Shaping a nanobody against a glyoxalase superfamily protein

The target is a glyoxalase/bleomycin resistance protein/dioxygenase superfamily protein from Alphaproteobacteria: MTFLNLVVLRAKDVARLGQFYEALGLSFVRERHGSGPEHLAATAGGMTLEIYPWAQGRGTEGLRIGFQVDDVEMRLAAALAQGATLVTAFKDGPWGPRAVVTDPEGHIVELAGAAS

The starting binder is a nanobody of 125 residues: QVQLVESGGGSVQAGGSLRLSCAASGTTSSIRYSGWFRQAPGKEREGVAALIRKTGGTYYADSVKGRFTVSLDNAKNTVYLQMNSLKPEDTALYYCAAYVPLPGGDDDDKAKTYWGQGTQVTVSA

Modelled complex:
């Protein structure tokens, strides 16, 4: 049995990107292991999301990641305030509420709620 | 089409206040969200605030919470940014943004973002 357990995002501004994902409802802790760089880690749905410093040739720009959230339109507006660019406008359609943004570091972020 | 014109920028000493305005014209009934962004020299553009037009809900970047207030005057189609307790690090070119869904789209209802030309805010120590 194989499960996704870790996703790592790279950021030029680690703290600011952490604040962006905290606006989506995540809670990060600051970590450093051995001689490695300081980074942020959060648990989301049984998996770990980490934010590490960006480095040339090790970027994650363009990566697409999705979150189920409690209030898509509210989380969208909070994301815009934290520097998101709107890609797909909020719509409460047959698949449930949904919106798509890019985060301040260029990752594509899908926000979805439960279909009613 | 939506056009945005910012005004109210200027120079102020640290601790001071400024009020920015973003007047919208054109098909303004199509605007779902309004936002403020800023860009300092040598830095990437960053978010400042956002407003949901339908509900009046307001949201802020952590760096400005408690100091800045975004508001909307529906009659004038104007979004304001009240900036209090200004710091030198608030020095930037400030842009307003309006977010409009694209009509009839099967492109996951893609949105268009309209930007103003920006208004400079300079905060001296």
């Amino acid at each position: 049995m194989t499960f996704l357990n870790l996703v790592v995002l790279r950021a030029k501004d680690v703290a600011r990107l952490g604040q962006f994902y905290e606006a989506l409802g995540l809670s990060f802790v600051r970590e450093r292991h051995g001689s490695g760089p300081e980074h942020l880690a959060a648990t989301a749905g049984g998996m770990t999301l980490e934010i590490y410093p960006w480095a040339q040739g090790r970027g994650t720009e363009g990566l697409r990641i999705g979150f189920q959230v409690d209030d898509v339109e509210m989380r969208l507006a909070a994301a815009l305030a934290q520097g998101a660019t709107l890609v797909t406008a909020f719509k409460d359609g047959p698949w449930g509420p949904r919106a798509v943004v890019t985060d301040p570091e260029g990752h594509i972020v899908e926000l979805a709620g439960a279909a009613s | 089409q939506v056009q945005l014109v910012e005004s109210g920028g200027g120079s102020v000493q640290a601790g001071g206040s400024l009020r920015l305005s973003c007047a919208a014209s054109g098909t303004t009934s199509s605007i779902r969200y309004s936002g403020w962004f800023r860009q300092a020299p040598g830095k990437e553009r960053e978010g400042v605030a956002a407003l949901i037009r339908k509900t009046g809900g307001t949201y802020y970047a952590d760096s400005v919470k408690g100091r800045f207030t975004v508001s909307l005057d529906n009659a004038k189609n104007t979004v304001y940014l009240q900036m209090n307790s200004l710091k030198p690090e608030d020095t930037a070119l400030y842009y307003c943004a309006a977010y409009v869904p694209l009509p009839g789209g099967d492109d996951d209802d893609k949105a268009k973002t309209y930007w103003g030309q920006g208004t400079q805010v300079t905060v001296s120590a």

The site centres on a target helix running from Glu73 to Gln82 and the strand and loop that follow, from Leu86 to Lys91. The binder meets the helix with Tyr33 of CDR1 and Ala50, Ile52 and Tyr59 of CDR2, while CDR3 lies along the strand and loop. Residues are numbered sequentially along each chain, not by an antibody scheme.

All structures and outcomes here are computed predictions, and none comes from an experiment. Each step alters the baseline, meaning the best design so far, and is judged against it.

Does isoleucine in place of the binder's Asp108 do anything to binding? Yes, it greatly weakens predicted binding. This CDR3 aspartate rests against target Thr88 and forms a salt bridge with target Arg98. With isoleucine, the binder can no longer be placed reliably, probably because a hydrocarbon side chain leaves the arginine without its charge partner. Asp108 stays.

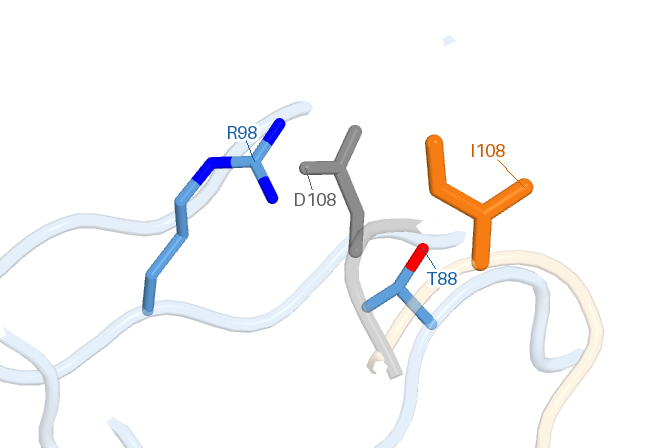
Isoleucine (orange) in place of Asp108 (gray), with target Thr88 and Arg98 in blue. Here and below, any dashes link polar atoms that lie close in one sampled model; the text goes by what most predictions agree on, which may be fewer bonds.

How does predicted affinity change with leucine in place of the binder's Tyr59? It falls steeply. The CDR2 tyrosine lies over Met74, Ala77 and Ala78 of the target helix, whereas the variant has no dependable binding arrangement. Alanines make a shallow surface that a broad ring may cover better than a shorter, branched chain. The substitution is dropped.

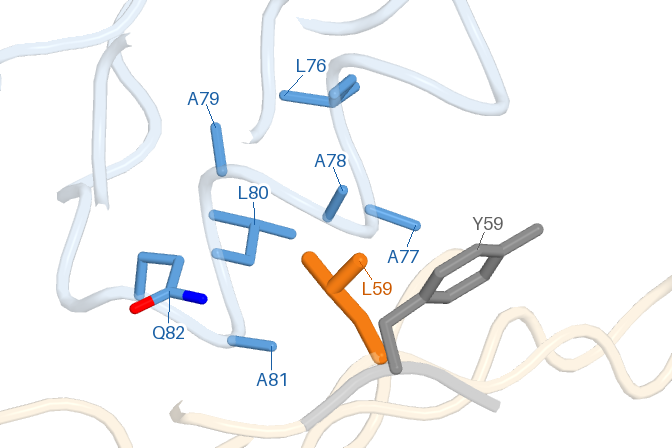
Leucine in place of Tyr59, laid onto the earlier design's pose beside target Ala77, Ala78 and their neighbours.

Is binding worse or better with glutamate in place of the binder's Tyr33? Far worse, by prediction. The CDR1 tyrosine hydrogen-bonds to target Glu73 and nestles against that residue, Leu76 and Leu80. The variant yields no trustworthy complex. Glutamate would bring a negative charge beside another one and close to greasy leucines, a likely mismatch on both counts. The baseline stands.

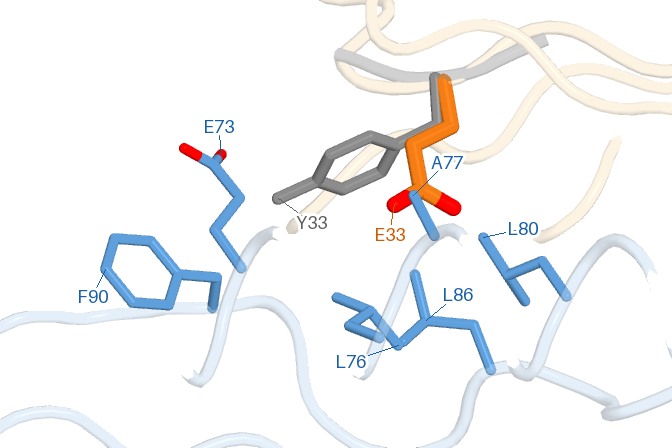
Glutamate in place of Tyr33, overlaid on the earlier pose with target Glu73, Leu76 and Leu80.

Does methionine in place of the binder's Thr113 affect binding at all? Yes, predicted binding becomes much weaker. This CDR3 threonine only grazes target Leu86, yet with methionine the binder's position becomes uncertain. So slight a contact does not explain the loss, though a longer side chain might disturb the base of the loop. Thr113 is kept.

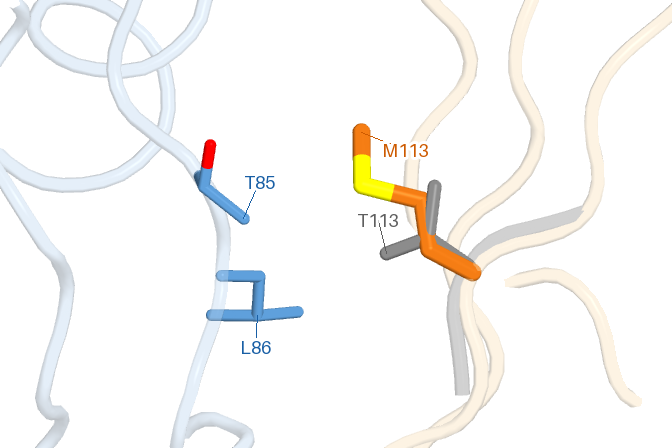
Methionine in place of Thr113, superimposed on the earlier pose near target Thr85 and Leu86.

What happens to predicted affinity with leucine in place of the binder's Asp109 and threonine in place of its Lys110? It drops sharply. In CDR3, Asp109 makes a backbone-to-backbone hydrogen bond with target Ala89 and lies against target Lys91 in a salt bridge, while Lys110 merely brushes target Val87. The variant has no convincing fit. Losing the salt bridge is a plausible cause, but the substitutions cannot be judged separately, and both are discarded.

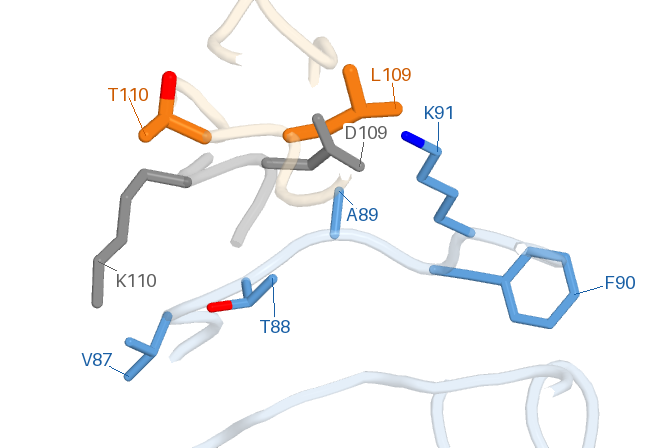
Leucine and threonine in place of Asp109 and Lys110, alongside target Val87 through Lys91.

Is binding worse or better with asparagine in place of the binder's Tyr33? It is predicted to be much worse, and no reliable complex emerges. Asparagine is uncharged and can donate a hydrogen bond, but it is probably too short and polar to reach target Glu73 while covering Leu76 and Leu80 as tyrosine does. Charge repulsion therefore cannot be the only difficulty at this position. Tyrosine remains.

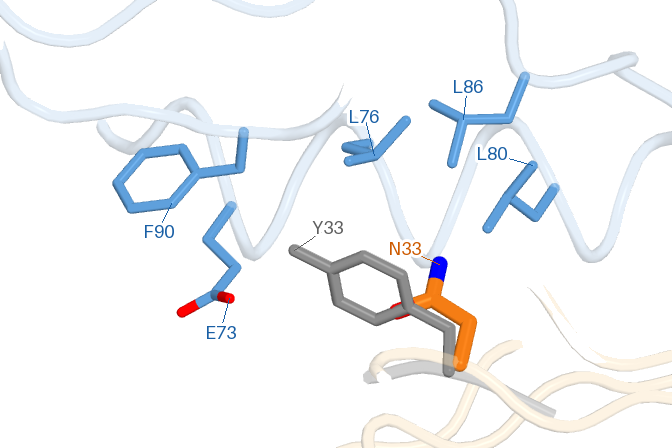
Asparagine in place of Tyr33, laid onto the earlier pose near target Glu73, Leu76 and Leu80.

Does lysine in place of the binder's Tyr33 make any difference? Yes, it severely weakens modelled binding. Lysine could in principle pair with target Glu73, but the tyrosine's contacts give way to no clear binding mode. A flexible, charged chain seems a poor replacement for a ring against the target's leucines, even when its charge is complementary. The baseline is unchanged.

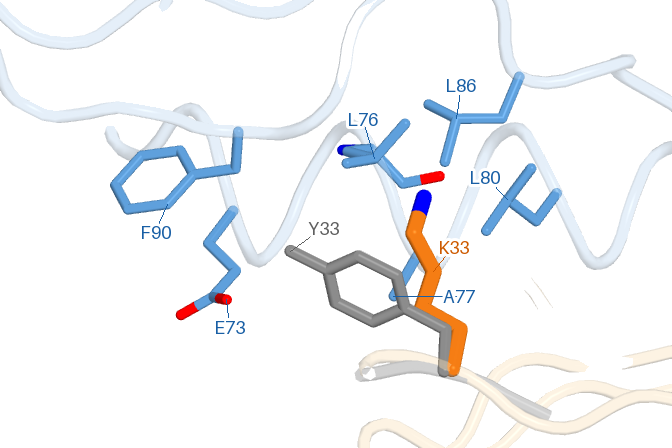
Lysine in place of Tyr33, overlaid on the earlier pose among target Glu73, Leu76 and Leu80.

How does predicted affinity respond to phenylalanine in place of the binder's Tyr33? It falls a long way, and the binder's placement is again doubtful. Phenylalanine retains the ring and lacks only the hydroxyl, which suggests that the hydrogen bond to target Glu73 matters and that covering the nearby leucines is insufficient. Tyr33 is retained.

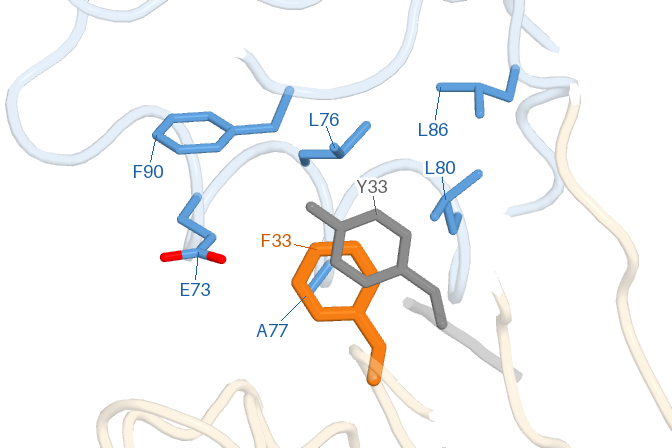
Phenylalanine in place of Tyr33, facing target Glu73, Leu76 and Leu80.

Is binding worse or better with lysine in place of the binder's Arg32 and alanine in place of its Pro101? Better, as predicted. Arg32 in CDR1 skims target Phe90, while the lysine makes no lasting target contact. In CDR3, proline and alanine both touch target Ala89 only lightly. These contacts do not account for the gain, and neither substitution can be credited alone. Both enter the baseline.

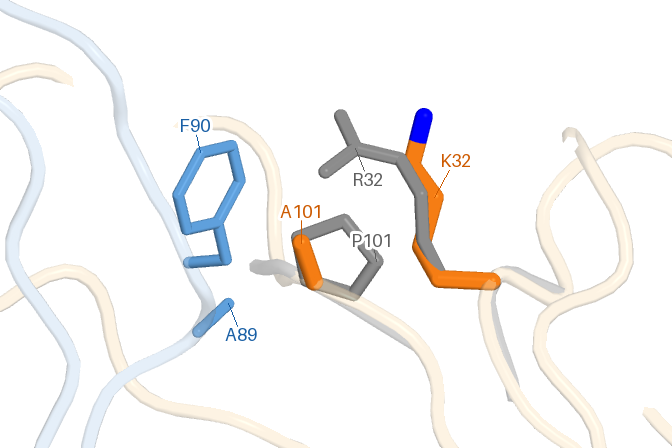
Lysine and alanine in place of Arg32 and Pro101, with target Ala89 and Phe90.

On this new baseline, does phenylalanine in place of the binder's Tyr33 do anything to binding? Yes, it again weakens predicted binding greatly. Tyrosine now contacts target Leu86 as well as Glu73, Leu76 and Leu80, and still hydrogen-bonds to Glu73. Phenylalanine gives no credible complex, so the apparent need for the hydroxyl persists. The substitution is rejected.

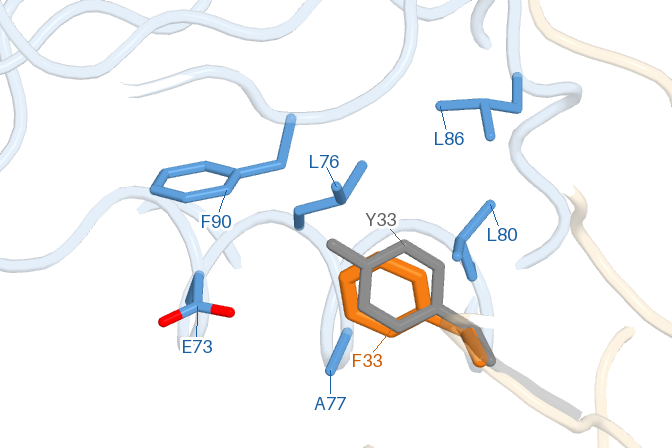
Phenylalanine in place of Tyr33, with target Glu73, Leu76, Leu80 and Leu86.

What change in predicted affinity follows from phenylalanine in place of the binder's Ala101? A large fall. The CDR3 alanine just reaches target Ala89, and with phenylalanine the binder has no well-defined position. Proline and alanine are both accommodated here, so a bulky ring may crowd either the target or its own loop. Ala101 stays.

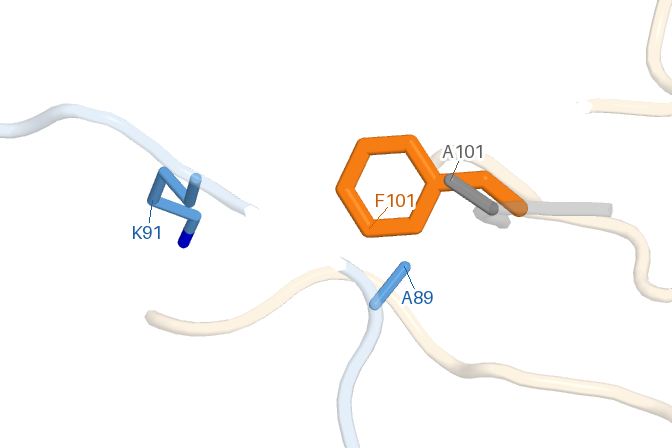
Phenylalanine in place of Ala101, near target Ala89 and Lys91.

Is binding worse or better with serine in place of the binder's Gly105? Predicted binding is better. Neither residue keeps in contact with the target, so the interface offers no direct explanation. Serine permits fewer backbone conformations than glycine and may help CDR3 hold a useful shape. Ser105 is carried forward.

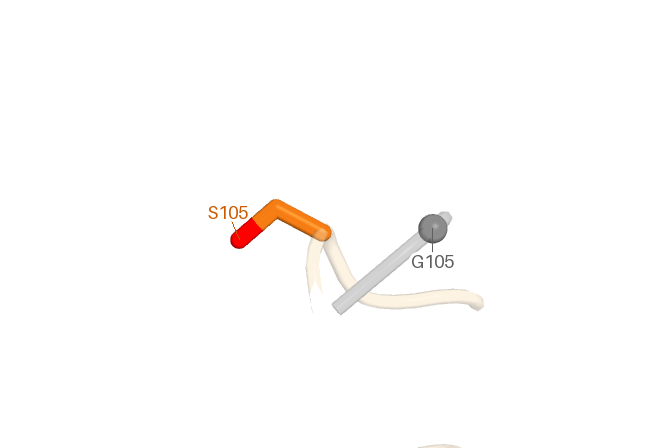
Serine in place of Gly105, with no target residue close enough to be drawn.

Does phenylalanine in place of the binder's Tyr59 alter binding at all? Yes, it strengthens predicted binding. The new ring covers the same target residues, Met74, Ala77 and Ala78, and elsewhere binder Ala111 regains a contact with target Ala89 that it had at the start. Together with the leucine result, this suggests that the nonpolar patch favors an aromatic ring and has little use for a hydroxyl. Phe59 joins the baseline.

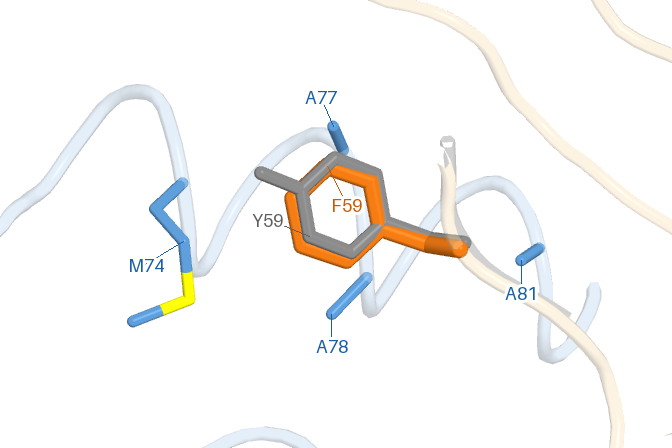
Phenylalanine in place of Tyr59, beside target Met74, Ala77, Ala78 and Ala81.

How does predicted affinity change with valine in place of the binder's Ile52? It falls sharply. The CDR2 isoleucine sits snugly against target Glu73 and Ala77, which valine, one carbon smaller, scarcely reaches. The hydrogen bond from binder Tyr33 to target Glu73 also disappears, so isoleucine may both fill space and hold the glutamate in position. Ile52 is kept.

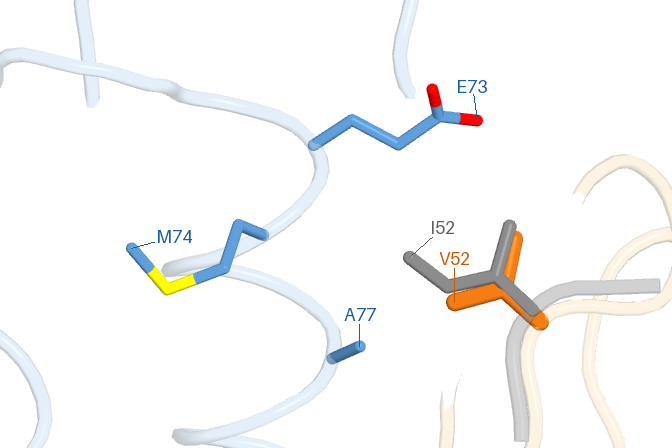
Valine in place of Ile52, with target Glu73, Met74 and Ala77.

Is binding worse or better with glycine in place of the binder's Tyr99? Much worse in the prediction. This CDR3 ring spans target Leu80 and Leu86, while glycine retains only a faint contact with Leu86. Binder Tyr33 gains contact with that leucine but loses its packing against target Glu73. Binder Asp62 and Asp108 also lose their packing against target Gln19 and Thr88, respectively. Removing the ring probably leaves a gap that unsettles the wider interface, and Tyr99 stays.

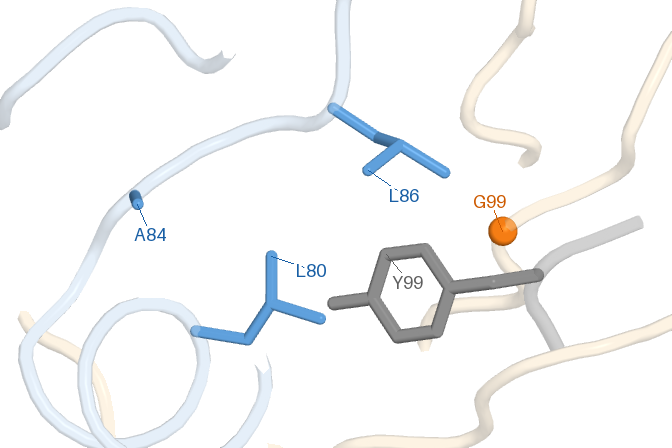
Glycine in place of Tyr99, near target Leu80, Ala84 and Leu86.

Does asparagine in place of the binder's Ile52 have any effect? Yes, computed binding is far weaker. Where isoleucine fits against target Glu73 and Ala77, asparagine leaves the whole arrangement uncertain. As valine also fares poorly, the position seems to need both nonpolar character and enough reach. The baseline holds.

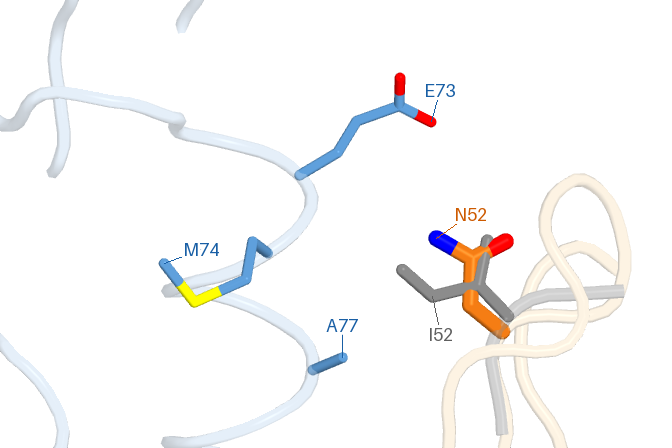
Asparagine in place of Ile52, facing target Glu73, Met74 and Ala77.

What does serine in place of the binder's Asp107 do to predicted affinity? It leaves it about the same. In the baseline, this CDR3 aspartate leans on target Trp95 and hydrogen-bonds to it, whereas serine makes only glancing contact with target Lys91 and Arg98. The tryptophan contact apparently adds little, perhaps because water can satisfy the same polar groups. With no clear gain, Asp107 remains.

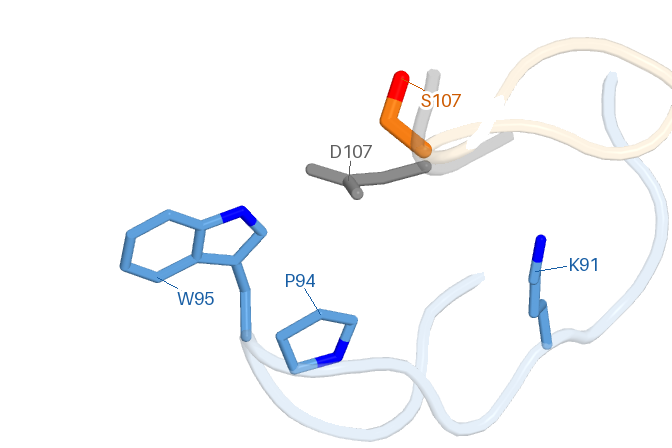
Serine in place of Asp107, with target Lys91, Pro94 and Trp95.

The best design overall carries Lys32, Phe59, Ala101 and Ser105, and its predicted binding is far better than that of the start, with a confidently modelled interface. Its sequence is: QVQLVESGGGSVQAGGSLRLSCAASGTTSSIKYSGWFRQAPGKEREGVAALIRKTGGTFYADSVKGRFTVSLDNAKNTVYLQMNSLKPEDTALYYCAAYVALPGSDDDDKAKTYWGQGTQVTVSA

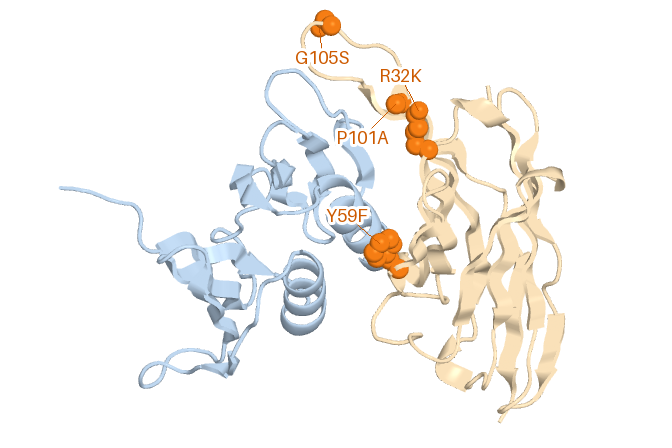
The whole final complex, with the target pale blue, the binder pale orange and the side chains that differ from the start as orange spheres.

Against this target's helix, the predictions favor closely fitting, largely nonpolar side chains. Binder position 33 calls for tyrosine, whose ring covers target Leu76 and Leu80 while it hydrogen-bonds to Glu73. Isoleucine suits binder position 52, phenylalanine suits position 59 over target Met74, Ala77 and Ala78, and the ring of binder Tyr99 links target Leu80 to Leu86. An aromatic hydroxyl appears valuable at position 33, where it has a partner, and is better omitted at 59.

Along the strand and loop, the predictions favor acidic residues opposite the target's positive charges: binder Asp108 for target Arg98 and, less certainly because it is never changed alone, binder Asp109 for target Lys91. Binder Ala50 and Ala111 and the framework residues Phe37, Glu44, Val48 and Asp62 add further contacts whose importance is untested. A compact residue suits binder position 101, serine is preferred to glycine at 105, and position 107 tolerates serine. The changes to avoid, by these predictions, are replacing Tyr33, shortening Ile52 or making it polar, removing the rings at 59 or 99, trading the salt-bridging aspartates for hydrophobic residues, and adding bulk at 101 or 113.